Changing a minibinder against Protein-UDP acetylgalactosaminyltransferase 7

The target was Protein-UDP acetylgalactosaminyltransferase 7, from Rhabditida.

Target sequence: MDEYARYYFIREPQAQKVDPGDLSAQIALKERLHCKPFKWYLDKVAYDVLPSYPFPAENKVWGEARNPHTGKCLDRMGGIPGPLGVNGCHGYGGNQLLRLNVEGQLTQGEWCLTPKGKRVEANHCTKGTIDGPWQYDTETGHIIYTRPRVQECLTVDKPNVGDLTLTRCSPSNPLQKFVWTEFYQR

Starting binder: SRLDEVIRLLYELARKLTEAMASEEPDVEELQRIRRRIVDALKSDPELRREFLRYAEEVRRHPVLDSDVALFFVGITTSTYLYVLGWERNQ

Backbone model:
Amino acid sequence: MDEYARYYFIREPQAQKVDPGDLSAQIALKERLHCKPFKWYLDKVAYDVLPSYPFPAENKVWGEARNPHTGKCLDRMGGIPGPLGVNGCHGYGGNQLLRLNVEGQLTQGEWCLTPKGKRVEANHCTKGTIDGPWQYDTETGHIIYTRPRVQECLTVDKPNVGDLTLTRCSPSNPLQKFVWTEFYQR
Amino acid sequence: SRLDEVIRLLYELARKLTEAMASEEPDVEELQRIRRRIVDALKSDPELRREFLRYAEEVRRHPVLDSDVALFFVGITTSTYLYVLGWERNQ
Repeated sequence: MDEYARYYFIREPQAQKVDPGDLSAQIALKERLHCKPFKWYLDKVAYDVLPSYPFPAENKVWGEARNPHTGKCLDRMGGIPGPLGVNGCHGYGGNQLLRLNVEGQLTQGEWCLTPKGKRVEANHCTKGTIDGPWQYDTETGHIIYTRPRVQECLTVDKPNVGDLTLTRCSPSNPLQKFVWTEFYQR
Repeated sequence: SRLDEVIRLLYELARKLTEAMASEEPDVEELQRIRRRIVDALKSDPELRREFLRYAEEVRRHPVLDSDVALFFVGITTSTYLYVLGWERNQ
């Protein structure tokens, strides 16, 4: 059950600092009290779960990713597959709660964000493969996708229609700067 | 509906798992058979599978944890959800 609690807080990082009376904290406490029974189920009954879907890697940076120049936030638009774009920041998480993990995957929910041409789409995460590599440079604020011979950055293209594109990283381009804000639910 | 049947089987599995934890000789094969029925139904019916995925997201976001059976139900439903996502990825 500790393994399930660890999965839960990687997937829902906004729940980490929740009051002990909150449902998420109750789940974590309850699971620690029963940790051996559910692990037994995963080991003996549902042993194909973890090989089919490994638990996600630890988060390197997460939260609302805002472009200060436009005031827009990264937003996984509807559907799967579906585009990554920008939208007005609402502060409620959901499609604007992104996670960049230590394996270089950029994710929202259970979905990985990968380039398709100069666009970025949400799709199923690739089993046993890094769906990246994505990096975040704290000095420039760049969210970087590294290709064999070039680094490309997430770039706000047409903010009024929510367009986001990958273009060559430029240190002085304000449309490529993102600030991550962690937020915690009450 | 077919989703209601899947939900009923998930509760049956949770109840049986609760019983197995109190047993010196748990019936692993029974648990595996019930789980197989759930998984096979989800693999065979794309519309049911999509409905299940939406349902399981709701269970994960808003879990009911007022009993051992309810706790196991949440864990079983979530682990089945993850299995289905991984399985779909490989199709």

All structures and effects on binding described here were computed predictions, not measurements.

Mutant 1. The change R60F, in the binder's third helix, replaced an arginine that formed a salt bridge with target E12 but also lay near the like charge of target R11. It was predicted to boost binding and was carried forward. The new ring packed against target Y7, Y8, R11 and E12. Aromatic packing and relief from charge repulsion probably outweighed the lost salt bridge, and a new bridge from binder E57 to target R11 may have contributed.

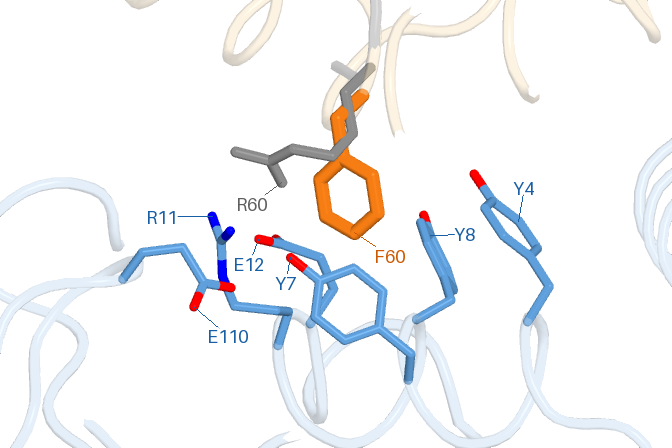
R60F is shown beside target Y4, Y7, Y8, R11, E12 and E110, with the old side chain gray, the new one orange and the target's residues blue. Only one of the repeated predictions is pictured each time, with dashes for its possible hydrogen bonds; a bond that most other predictions lack is treated as absent in the text.

Mutant 2. In the first helix, L17F replaced a leucine that rested against target W40 and Y41. The calculation favored this mutant, which became the best design so far. Phenylalanine touched the same residues, so its broader, flatter side chain may simply have fitted their rings better. Elsewhere, binder S67 gained a backbone hydrogen bond to target R32.

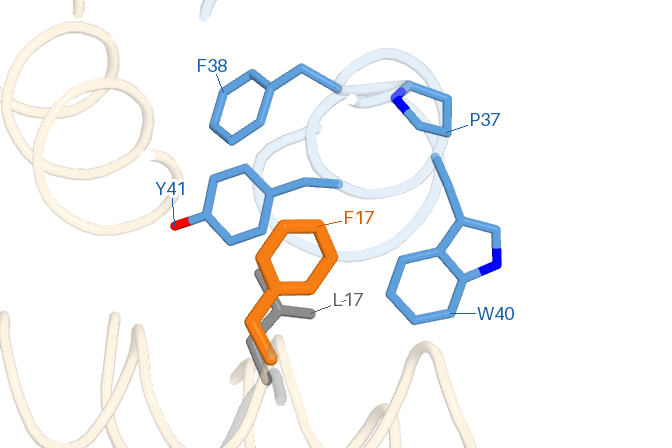
L17F is shown with target P37, F38, W40 and Y41.

Mutant 3. G86R put a long, charged side chain in the fourth helix, where glycine had only grazed target S52 and Y53. It was expected to hurt binding greatly and was dropped. Arginine packed against both residues, but binder Y83 lost its packing with target V49 and S52, and binder R61 came near the like charge of target R11. The added bulk may have disturbed neighboring contacts worth more than its own.

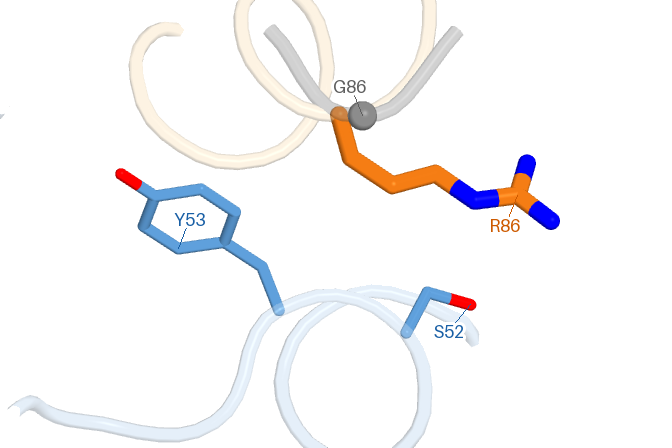
G86R is shown with target S52 and Y53.

Mutant 4. L65P, in a binder loop, was paired with S79I in the fourth helix. The leucine had touched target L29 and R32, with a backbone hydrogen bond to R32, while the serine had touched only target V49. The pair was predicted to boost binding, and both changes joined R60F and L17F. Proline kept the hydrogen bond but gave up the packing, isoleucine reached target F38, Y41, L42 and V49, and binder D68 gained a salt bridge with target R32. Filling the hydrophobic patch was a plausible explanation, although neither change was tested alone.

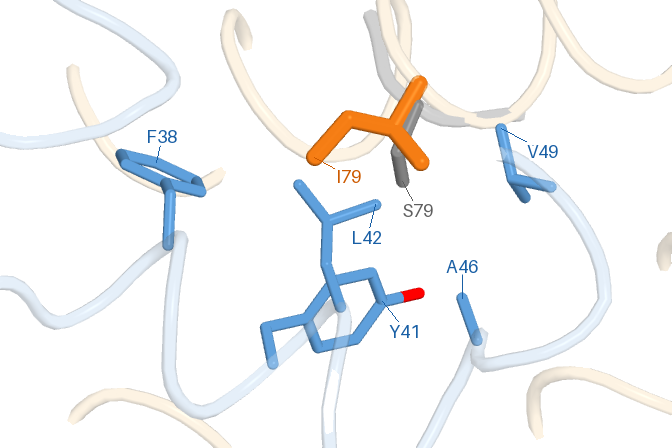
S79I is shown with target F38, Y41, L42, A46 and V49.

Mutant 5. I79S and G86A both altered the fourth helix, where the isoleucine lay against target F38, Y41, L42 and V49 and the glycine skimmed target S52 and Y53. The calculation strongly disfavored the combination, and neither change was kept. Serine retained only target V49, alanine pressed against target S52 and Y53, and binder Y83 again lost target V49. Emptying the hydrophobic patch, crowding position 86, or both could have been responsible.

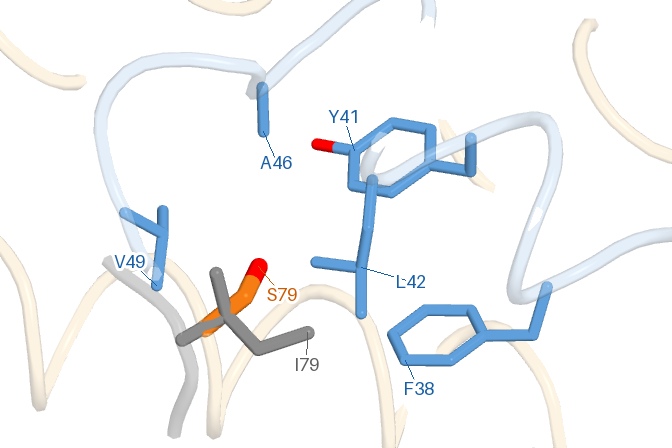
I79S is shown with target F38, Y41, L42, A46 and V49.

Mutant 6. Y83R and E88Q, also in the fourth helix, replaced a tyrosine lying against target D48 and V49 and a glutamate in marginal contact with target H124. Together they were predicted to diminish binding sharply, so both were discarded. The binder could not be placed reliably on the target, leaving no new contacts to interpret, and this mutant alone could not separate the two changes.

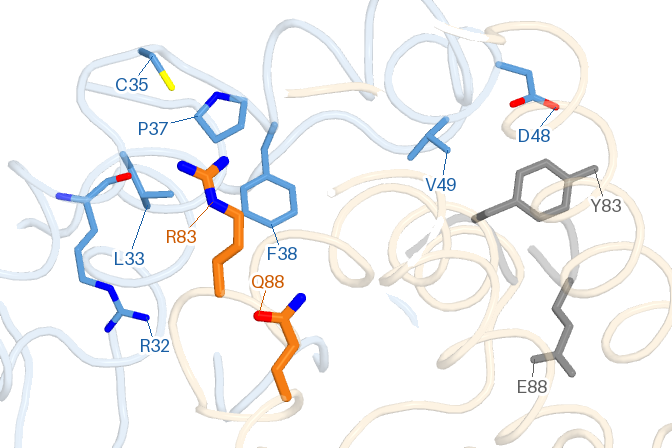
Y83R and E88Q are laid onto the earlier design's pose, with target R32, L33, C35, P37, F38, D48 and V49.

Mutant 7. E57F exchanged the third-helix glutamate that formed a salt bridge with target R11 for an aromatic residue. It was expected to hurt binding badly and was set aside. The ring touched target E12, but the binder shifted, and its F60 lost contact with target Y4, Y7 and R11. The salt bridge may have helped to hold this helix where F60 could pack well.

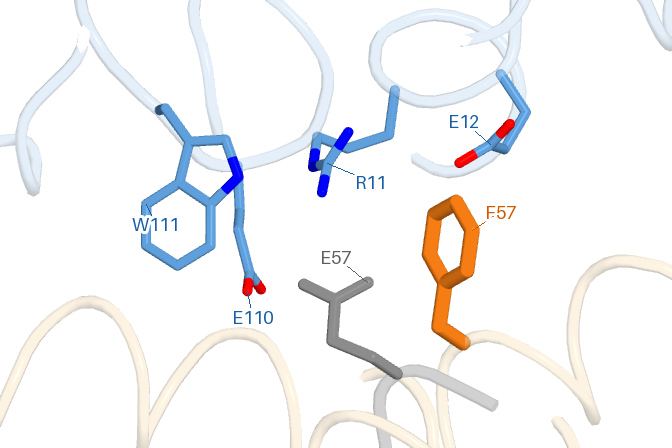
E57F is shown with target R11, E12, E110 and W111.

Mutant 8. L82Q placed an amide in the fourth helix, where leucine had nestled among target Y7, Y53, F55 and E110. The mutant was heavily disfavored by the calculation and went no further. Glutamine still touched target Y7 and made hydrogen bonds to Y7 and R11, but it lost the leucine's other partners. The bridge from binder E57 to target R11 also disappeared. New hydrogen bonds apparently could not repay the loss of nonpolar packing in this largely aromatic site.

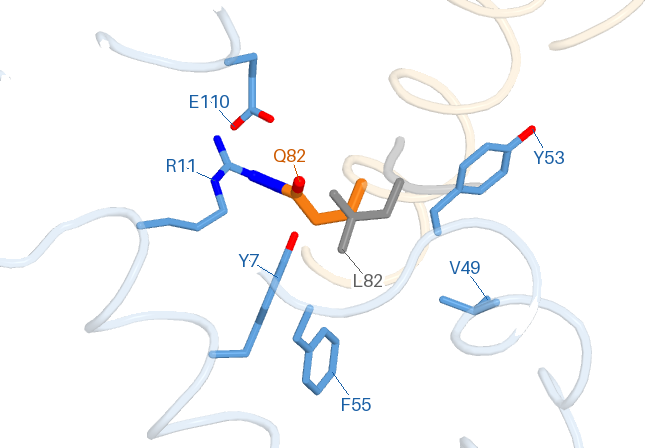
L82Q is shown with target Y7, R11, V49, Y53, F55 and E110.

Mutant 9. D66G removed the side chain of a loop aspartate that made a backbone hydrogen bond to target R32. Predicted binding was about the same, so the best design so far stood. Glycine made only faint contact with that arginine, suggesting that the bond was dispensable, perhaps because neighboring binder residues also held it.

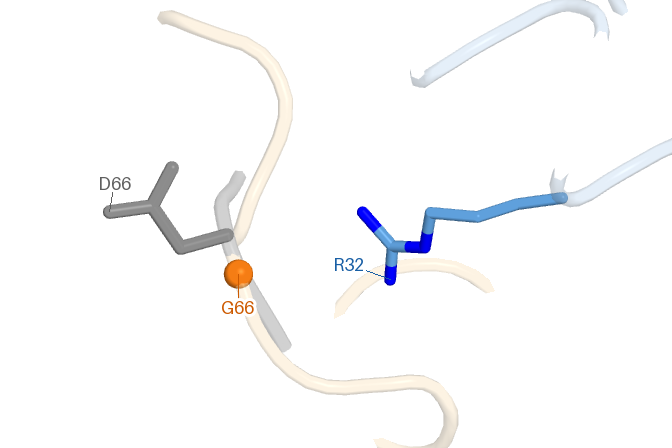
D66G is shown with target R32.

Mutant 10. Early in the fourth helix, D68S replaced the aspartate that formed a salt bridge with target R32. The calculation had no clear preference, and the aspartate stayed. Serine found no steady partner on the target, and binder S67 lost its backbone hydrogen bond to target R32. Salt bridges often add little when water competes for the charges, which may have been the case here.

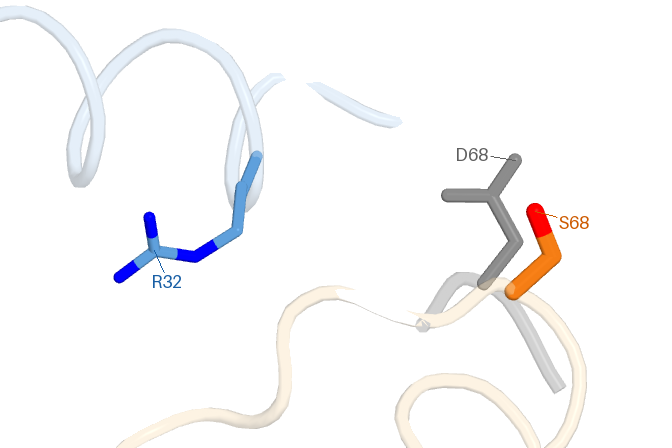
D68S is shown with target R32.

Mutant 11. Y83H substituted a smaller ring for the fourth-helix tyrosine that touched target D48 and V49. It was expected neither to help nor to hurt binding appreciably and was not adopted. Histidine kept the contact with target V49 but not D48, while binder R89 gained packing with target H124 and C125. A smaller aromatic ring seemed sufficient. Binder E57 also lost its bridge to target R11, so that bridge alone probably did not explain the result of E57F.

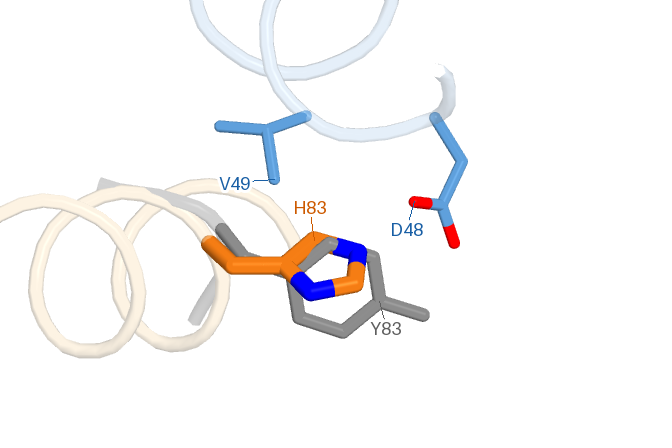
Y83H is shown with target D48 and V49.

Mutant 12. I79Y enlarged the fourth-helix residue seated against target F38, Y41, L42 and V49. Predicted binding remained roughly level, and isoleucine was retained. Tyrosine kept those partners and added target Y4 and F55, but binder P65 and S67 lost their backbone hydrogen bonds to target R32. The patch appeared to accept a larger side chain, with gains there possibly offset elsewhere.

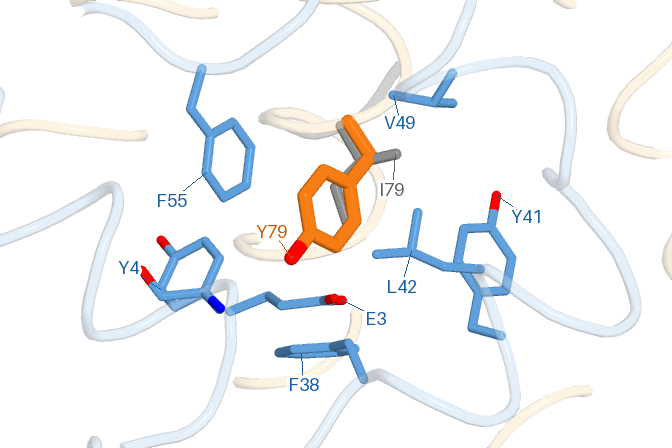
I79Y is shown with target E3, Y4, F38, Y41, L42, V49 and F55.

Mutant 13. Y83V put a short, branched side chain in place of the fourth-helix tyrosine beside target D48 and V49. It was predicted to diminish binding greatly and was rejected. No dependable bound arrangement emerged, so contacts could not explain the result. Valine may have lacked the reach of a ring, and it is generally less suited to helices.

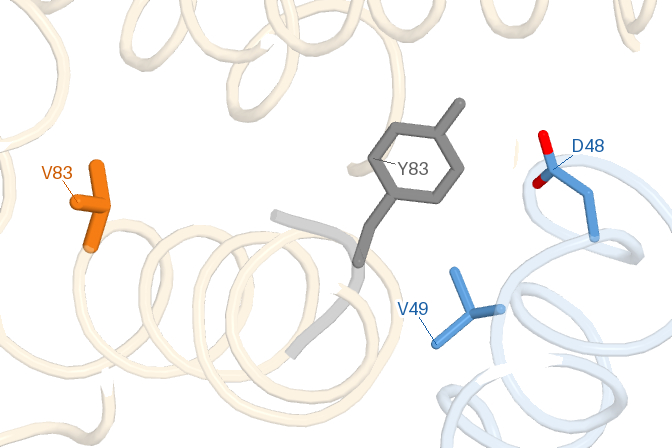
Y83V is laid onto the earlier design's pose, with target D48 and V49.

Mutant 14. Y83R, now on its own, replaced the same tyrosine next to target D48 and V49. The calculation strongly disfavored it, and the tyrosine stayed. The binder's placement was again uncertain, showing that Y83R was enough to produce the kind of loss seen in mutant 6. Despite the nearby negative charge of target D48, the position seemed to need a ring, as tyrosine and histidine both provided.

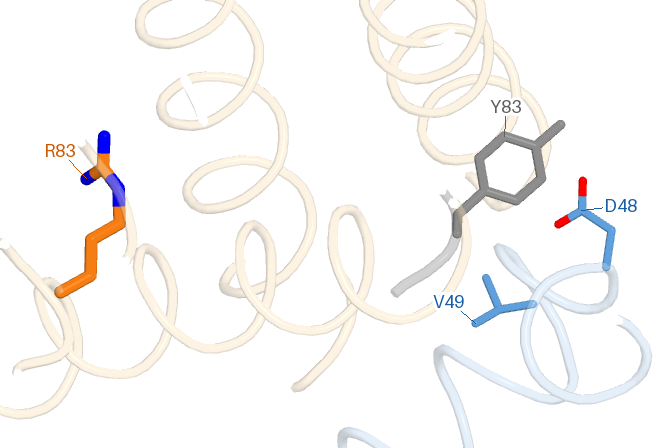
Y83R is laid onto the earlier design's pose, with target D48 and V49.

Mutant 15. F72Y added a hydroxyl to the fourth-helix ring that leaned on target P37 and F38. Binding was predicted to be essentially unchanged, and the change was not kept. Tyrosine touched the same residues, suggesting that the shared ring did the work.

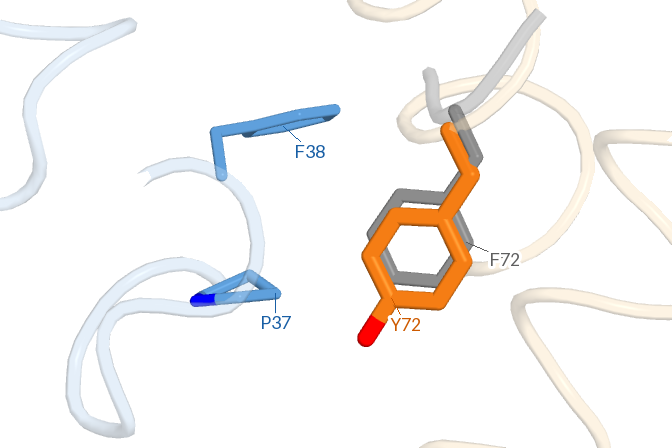
F72Y is shown with target P37 and F38.

The best design overall was mutant 4, carrying L17F, R60F, L65P and S79I. The calculation favored it over the starting binder by a large margin, and its interface was predicted with confidence.

Final binder: SRLDEVIRLLYELARKFTEAMASEEPDVEELQRIRRRIVDALKSDPELRREFLRYAEEVFRHPVPDSDVALFFVGITTITYLYVLGWERNQ

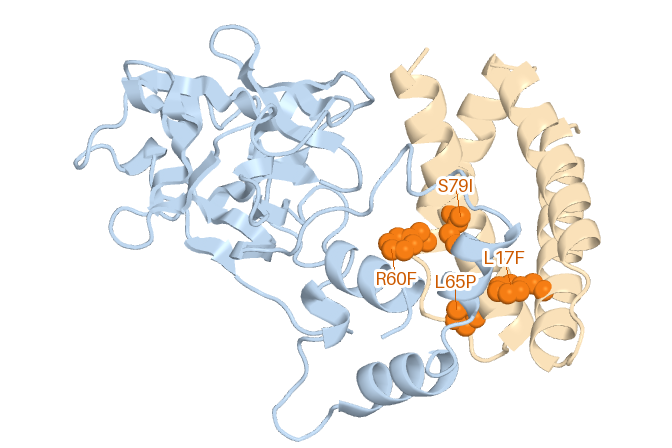
The final complex is shown with the target pale blue, the binder pale orange and the side chains that differ from the start as orange spheres.

Against this target, the predictions favored aromatic and hydrophobic packing at several sites. Phenylalanine suited binder position 17, against target W40 and Y41, and position 60, against target Y4, Y7 and Y8. Position 79 appeared to want a large hydrophobic side chain for target F38, Y41, L42 and V49, with isoleucine and tyrosine faring alike in designs that also carried P65. Leucine was preferred at binder position 82, among target Y7, Y53 and F55, and tyrosine or histidine at 83, beside target V49.

The predictions tolerated tyrosine at binder position 72 and the loss of either aspartate at 66 or 68, near target R32. They favored keeping binder E57 and G86, and avoiding phenylalanine at 57, glutamine at 82, valine or arginine at 83, and arginine at 86.